Substitutions in a minibinder against a DUF732 domain-containing protein

Target sequence: MRVTASLATLLILVGCGSSEDENKLTTKDKAYVKVVREEITGVQDMSDEKLVALAITACEVSSSGENFFETIRKISAYNLTESDASYLTGAAFAAYCPENLEKLDQ

Starting minibinder sequence: SKEETLQIYQNIAVILETLIEELIAAIADLEARLKAAREAGDNPEEERSLEKKIGTLEDFLRRIRRGLARVQGIIEELLA

Predicted starting complex, target first:
């Protein structure tokens, strides 16, 4: 039974490291956001953090078993054209879940 | 900082290069499937679906190549 003492330690570290904010983006996160914002106008009103969260959502949808074209259809629900959703989803795969890159033909 | 900015653009280039390689492979696979579907000749809806998917990926590839050329120019300026 390995439990609460470890969680207490994690809670302290997570609390210190997870609460904020604009300086918490990794270099990878910043690169992803620039790739997306440079090409897609429909995401101008999303924060950087929301764009990264949407990328993770695309990865999760794909990993749950959805193929690439189904994944873009779901991502387009965030007020994106299919072209923009395909760009955003492909960039998300490359940046955060490269194992899904083999799905681009599905 | 210049170092952070350079690292950001280098990471962008890696993302775009990875996407280009995967898109080329995906388009080739879809084209092979389209050829097979046309030779079978018994499912025109599959042919249309594959044609649409190929068009989507070709548009995506075109956009990524444009972005990579722009990023490579920026990296060259930062390294000069």
């Amino acid at each position: 039974m390995r439990v609460t003492a470890s969680l207490a330690t994690l809670l302290i570290l997570v609390g210190c490291g997870s609460s904020e904010d604009e300086n918490k983006l990794t270099t990878k996160d910043k690169a992803y956001v620039k790739v997306v914002r440079e090409e897609i106008t429909g995401v101008q009103d999303m924060s950087d953090e929301k764009l990264v969260a949407l990328a993770i959502t695309a990865c999760e949808v794909s990993s749950s078993g959805e193929n690439f074209f189904e994944t873009i259809r779901k991502i387009s629900a965030y007020n994106l054209t299919e072209s923009d959703a395909s760009y955003l989803t492909g960039a998300a795969f490359a940046a955060y879940c490269p194992e899904n890159l083999e799905k681009l033909d599905q | 900082s210049k170092e952070e900015t350079l690292q950001i653009y280098q990471n962008i280039a890696v993302i775009l290069e990875t996407l280009i390689e995967e898109l080329i492979a995906a388009i080739a696979d879809l084209e092979a499937r389209l050829k097979a579907a046309r030779e079978a000749g018994d499912n025109p809806e599959e042919e249309r679906s594959l044609e649409k998917k190929i068009g989507t990926l070709e548009d995506f590839l075109r956009r990524i190549r444009r972005g990579l050329a722009r990023v490579q120019g920026i990296i060259e300026e930062l390294l000069a």

All structures and changes in binding described here are computed predictions, and none has been checked by experiment.

1. What do L30H and R63F together do to the starting design, the first parent? Prediction: They greatly diminish binding. In the parent, binder L30 rests on target D105, while binder R63 forms salt bridges with target E39 and D84, hydrogen-bonds to S83 and lies against Y87. Phenylalanine cannot supply those polar side-chain bonds, a plausible cost, but the variant cannot be placed reliably on the target, so its contacts are unknown.

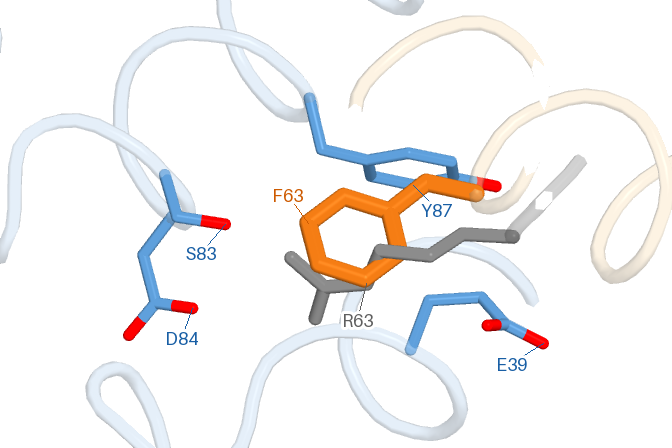
Binder R63F beside target E39, S83, D84 and Y87, with the old side chain gray, the new one orange and target residues blue. Here and below, any dashes link polar atoms that lie close in one sampled model; the description keeps to bonds found in a majority of the models.

2. How does the parent respond to E22N with F60M? Prediction: Binding gets a large boost, and this variant becomes the parent. Binder position 22 loses its charge but still touches target L101. Where F60 lay against target S86, Y87 and G90, M60 meets F68 and S86. Flexible methionine may fit this surface better than a rigid ring, though the two substitutions are not separated.

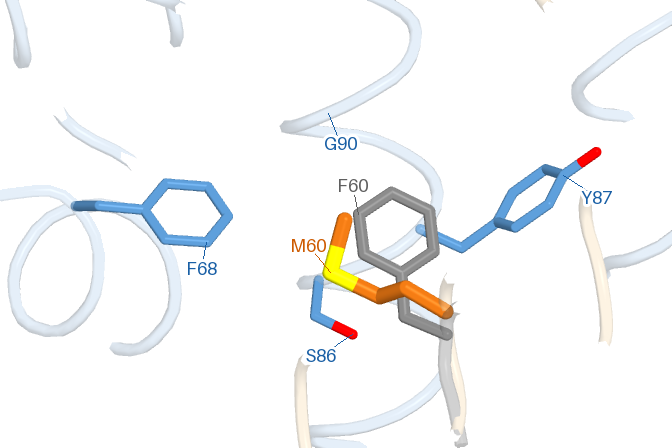
Binder F60M among target F68, S86, Y87 and G90.

3. What comes of pairing L19T with T56Y? Prediction: The pair sharply diminishes binding. Binder position 19 trades target G90 for L101, while Y56 keeps target F69 and adds a hydrogen bond to E82. The start of the binder's first helix loses contacts with target T27 and K30, suggesting a shift that the new bond does not repay.

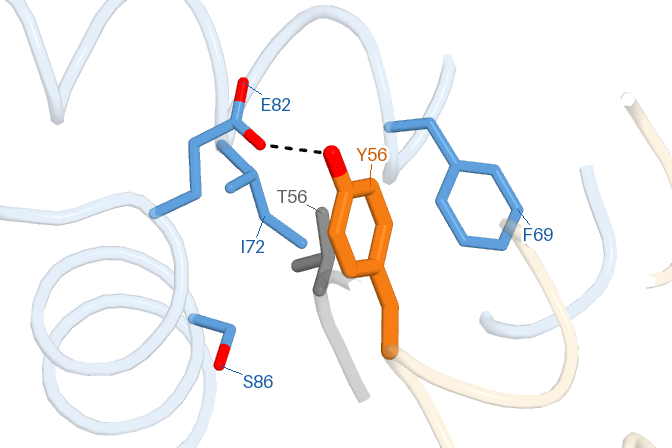
Binder T56Y near target F69, I72, E82 and S86.

4. What is the effect of N11A alone? Prediction: It boosts binding and is carried forward. Binder N11 only grazes target T27, K28 and A31, and alanine still brushes T27 and A31. No new contact explains the gain; removing a polar group with no good partner, or alanine's preference for helices, may be responsible.

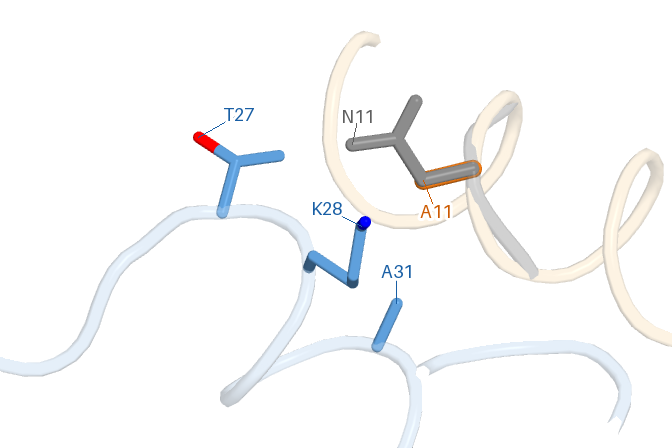
Binder N11A facing target T27, K28 and A31.

5. What if L30R accompanies M60F? Prediction: Binding is greatly diminished. Binder R30 exchanges leucine's contact with target D105 for hydrogen bonds to the backbone of L104 and Q106. F60 keeps target F68 and S86 and adds Y87 and G90. Elsewhere, binder I8 leaves target K34, D29 leaves target D105, and R70 loses its salt bridge to target E38, so the larger residues may unsettle the wider fit.

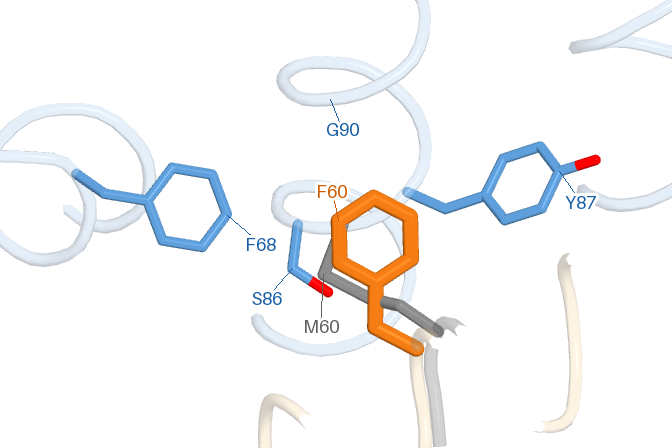
Binder M60F with target F68, S86, Y87 and G90.

6. How does M60V fare by itself? Prediction: This single substitution diminishes binding by a wide margin. Binder M60 touches target F68 and S86, whereas valine touches S86 and Y87. The short, branched side chain probably lacks methionine's reach, and it is also less suited to a helix.

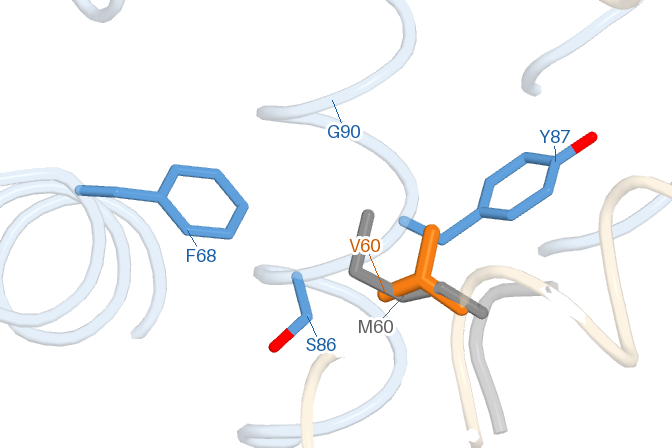
Binder M60V against target F68, S86, Y87 and G90.

7. What does I15V do? Prediction: It diminishes binding. Binder I15 spans target A31 and A95, but valine, one carbon smaller, retains only A95. Bridging these two small nonpolar residues seems to need isoleucine's extra length.

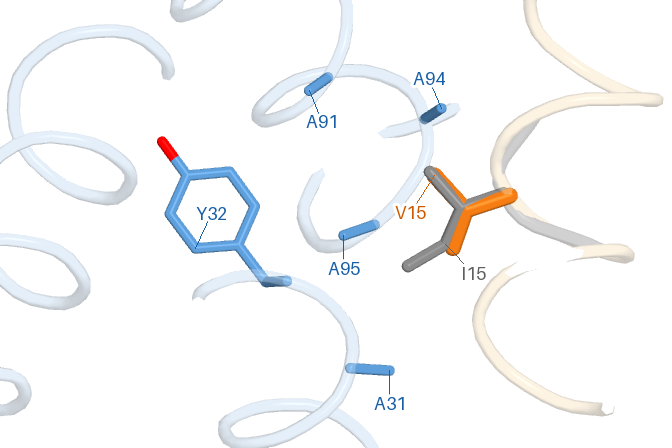
Binder I15V amid target A31, Y32, A91, A94 and A95.

8. Where does D59Q leave the design? Prediction: Binding is about the same, and the parent stays. Glutamine hydrogen-bonds to target S83 just as binder D59 does, so that bond appears not to need a charge. Added packing along the binder's first helix comes with the loss of the salt bridge from binder R66 to target E39.

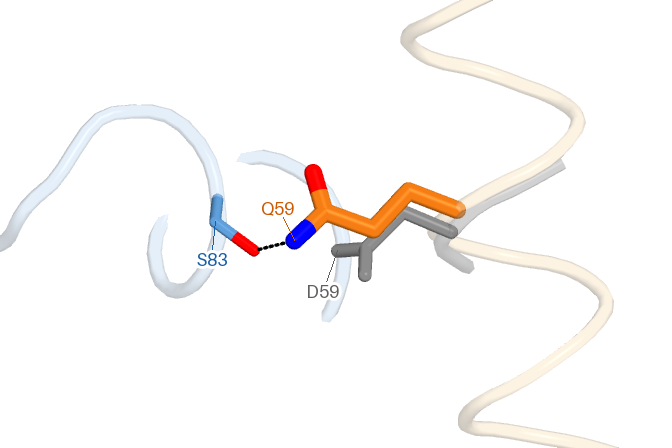
Binder D59Q next to target S83.

9. What follows from I12V? Prediction: Binding is essentially unchanged, and the substitution is not kept. Binder position 12 lets go of target K34 but holds A31 and V35. Binder Y9 picks up target K34, and I15 and T18 add contacts of their own, which may compensate.

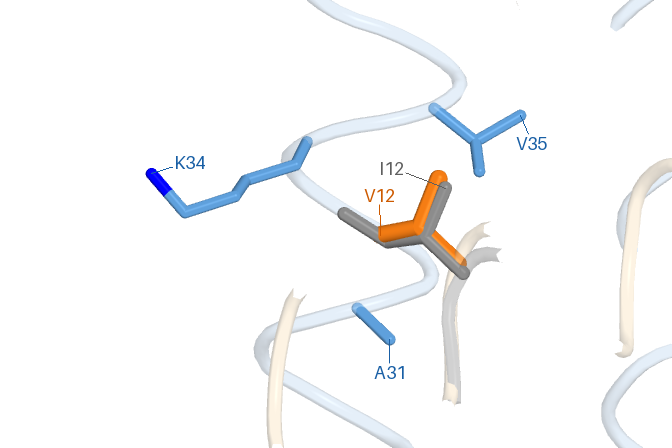
Binder I12V alongside target A31, K34 and V35.

10. How do L16M and A26W act together? Prediction: They diminish binding. Binder position 16 touches target V35 either way. A26 sits against target L104 and D105, while tryptophan meets F68, L101 and L104. Nearby binder residues L23, D29 and L30 lose their packing against target L104 or D105, as though the large ring props this end of the helix away.

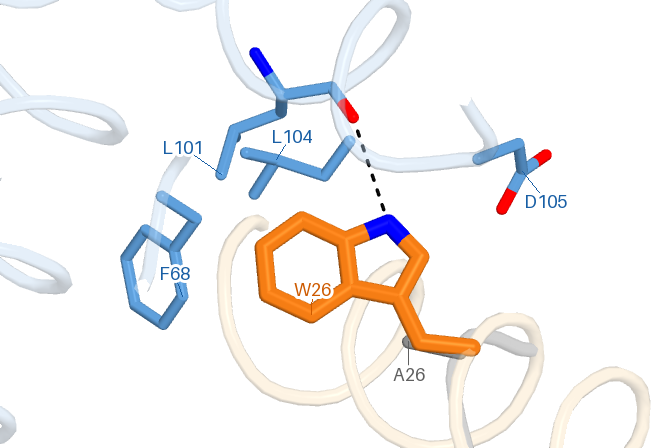
Binder A26W near target F68, L101, L104 and D105.

11. What happens with N22S plus D59E? Prediction: Binding holds level, so the parent is retained. Binder position 22 still touches target L101, and position 59 still hydrogen-bonds to target S83. Both sites seem to accept polar side chains of different lengths.

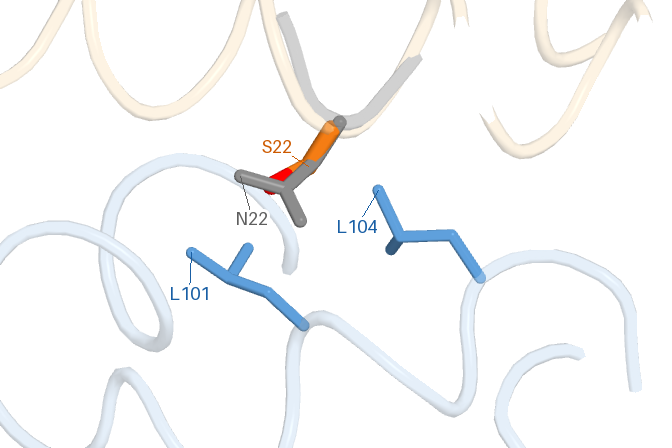
Binder N22S beside target L101 and L104.

12. What is the result of combining R33E and R63L? Prediction: There is little change in binding, and neither is adopted. Binder position 33 loses its hydrogen bond to the backbone of target D105 and puts a like charge near it. L63 keeps target Y87 but gives up arginine's bonds to E39, S83 and D84. The contacts do not explain why these losses are tolerated, and they caution against blaming variant 1 on lost polar bonds alone.

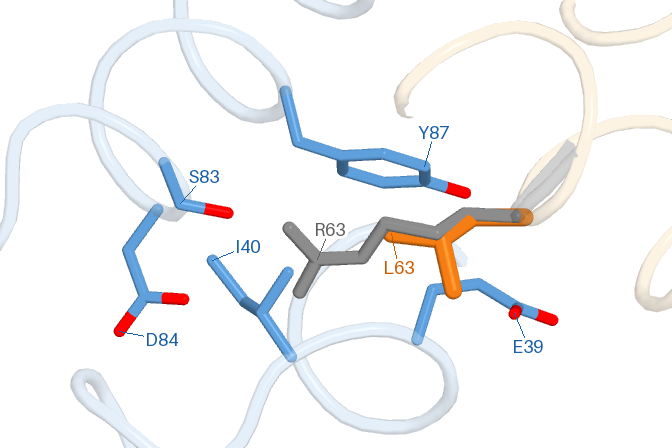
Binder R63L with target E39, I40, S83, D84 and Y87.

13. How does K53Q compare with the parent? Prediction: The two bind about equally, and lysine stays. Either side chain at binder position 53 leans on target F69, suggesting that this contact uses the carbon chain more than the charged tip.

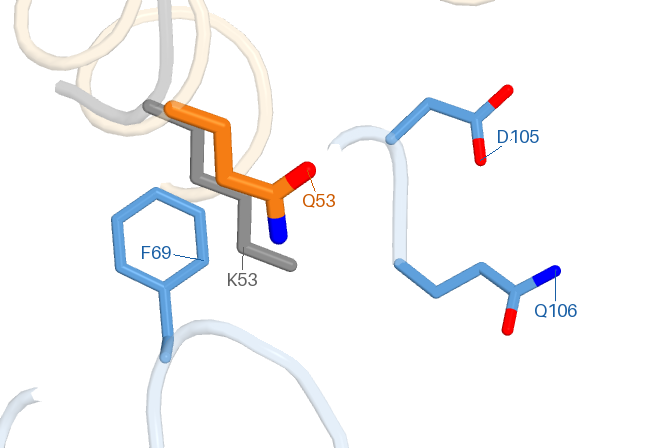
Binder K53Q near target F69, D105 and Q106.

14. What do K52E and I64W bring? Prediction: Together they strongly diminish binding. Binder K52 forms a salt bridge with target E82, whereas glutamate finds no lasting partner. I64 touches only target Y87, and tryptophan extends to V35 and A91 as well. The lost charge pair, crowding by the ring, or both could be responsible.

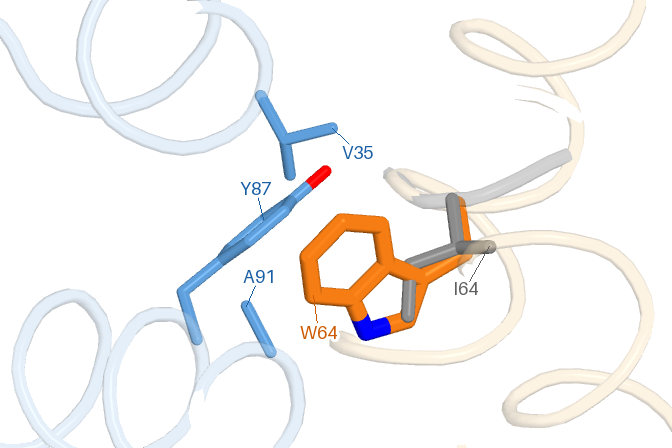
Binder I64W among target V35, Y87 and A91.

15. What about I8T with A26N? Prediction: Binding is much diminished. Binder position 8 keeps target K30 and K34 but loses A31. N26 retains alanine's contacts with target L104 and D105 and adds hydrogen bonds to the backbone of L101 and D105. Both substitutions put polar groups at packed sites, where shedding water may cost more than new bonds return.

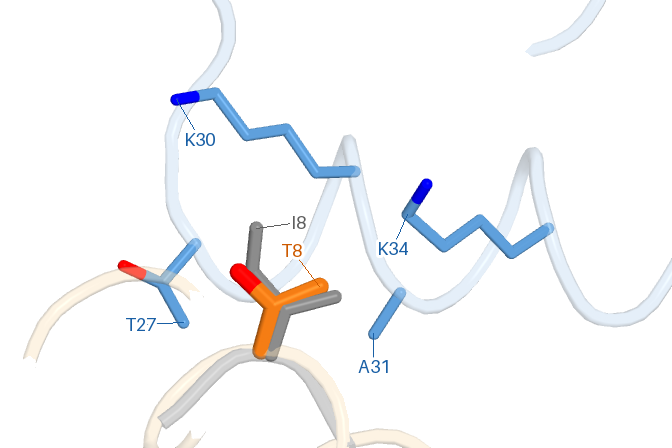
Binder I8T facing target T27, K30, A31 and K34.

16. How does a variant with D29R and I64A perform? Prediction: The pair boosts binding, giving a new parent. Binder D29 holds a negative charge close to target D105, and arginine turns that likely repulsion into a salt bridge. A64 only skims target Y87, which isoleucine rested against. The charge reversal is an appealing explanation, but neither substitution is tested alone, and two salt bridges disappear: binder E4 to target K30, and binder R63 to target E39.

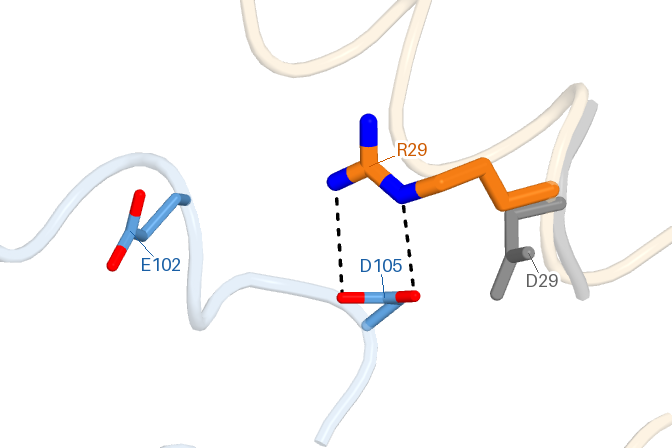
Binder D29R beside target E102 and D105.

17. What changes when I15W joins T56H? Prediction: Binding is diminished. Binder W15 adds target K28 and A94 to isoleucine's A31, Y32 and A95, while H56 keeps target F69 and gains a hydrogen bond to E82. However, binder L16 comes off target V35, and T18 off target A94. The tryptophan may win its contacts at its neighbors' expense.

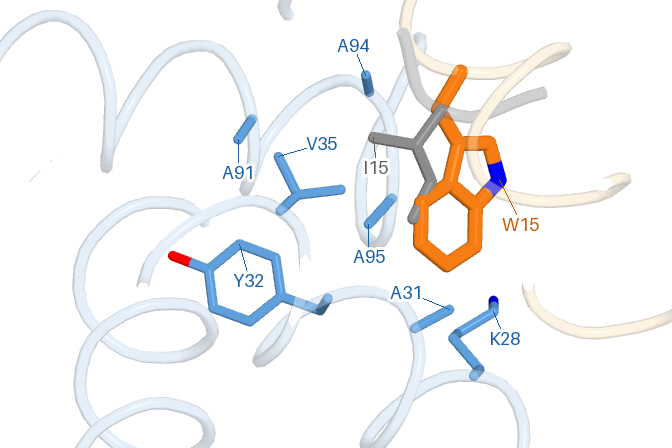
Binder I15W amid target K28, A31, Y32, V35, A91, A94 and A95.

18. What effect does K53R have? Prediction: Binding stays much as it is, and so does the parent. Arginine at binder position 53 lies against target F69, as lysine and glutamine do, which fits a site that accepts several long side chains.

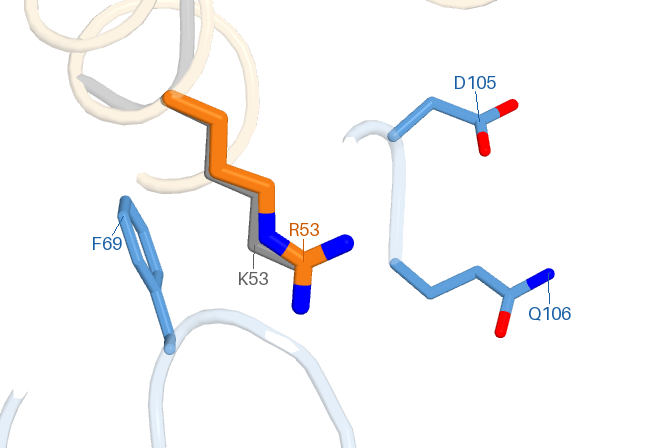
Binder K53R with target F69, D105 and Q106.

19. How does the design take D59N? Prediction: Binding is about equal, and the variant is set aside. Asparagine preserves the hydrogen bond from binder position 59 to target S83. Binder R63 regains its salt bridge with target E39 and a bond to the S83 backbone, without evident benefit.

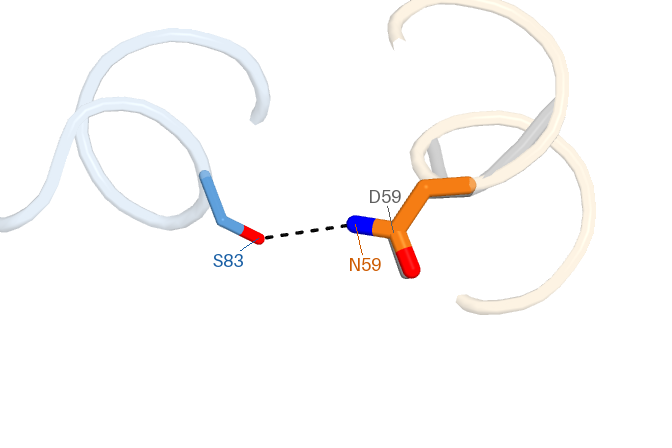
Binder D59N next to target S83.

The best design overall is variant 16, which carries N11A, E22N, D29R, F60M and I64A. Together these substitutions are predicted to boost binding greatly over the start, and the modelled interface is a confident one.

Final minibinder sequence: SKEETLQIYQAIAVILETLIENLIAAIARLEARLKAAREAGDNPEEERSLEKKIGTLEDMLRRARRGLARVQGIIEELLA

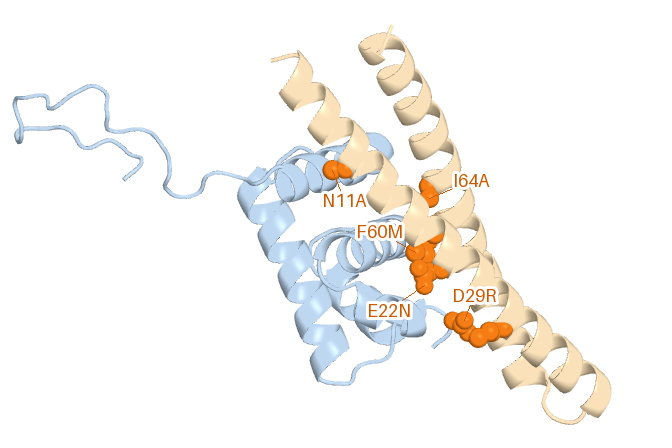
The whole final complex, with the target pale blue, the binder pale orange and side chains that differ from the start as orange spheres.

What does this target want from a binder? Along the binder's first helix, the predictions favor medium-sized nonpolar residues at 8, 12, 15 and 16, covering the target around A31, K34, V35 and A95. Valine is tolerated at 12 but falls short at 15, and alanine is preferred to asparagine at 11. Farther along, the favored design has L19, a neutral polar residue at 22, and A26, R29 and L30 facing target D105, though the evidence for these comes from paired substitutions.

On the binder's second helix, the predictions favor methionine at 60, against target F68, S86 and Y87. Binder position 53 accepts lysine, glutamine or arginine over target F69, and 59 accepts an acid or amide that can hydrogen-bond to target S83. The polar bonds of binder R33 and R63 appear dispensable.

The predictions argue against valine at binder position 60. Less certainly, because each comes with a second substitution, they also disfavor aromatic rings at 15, 26, 56, 60, 63 and 64, polar replacements at 8, 19, 26 and 30, and an acid at 52, near target E82. Extra contacts from a bulky residue are a poor guide to predicted binding, especially when its neighbors lose theirs.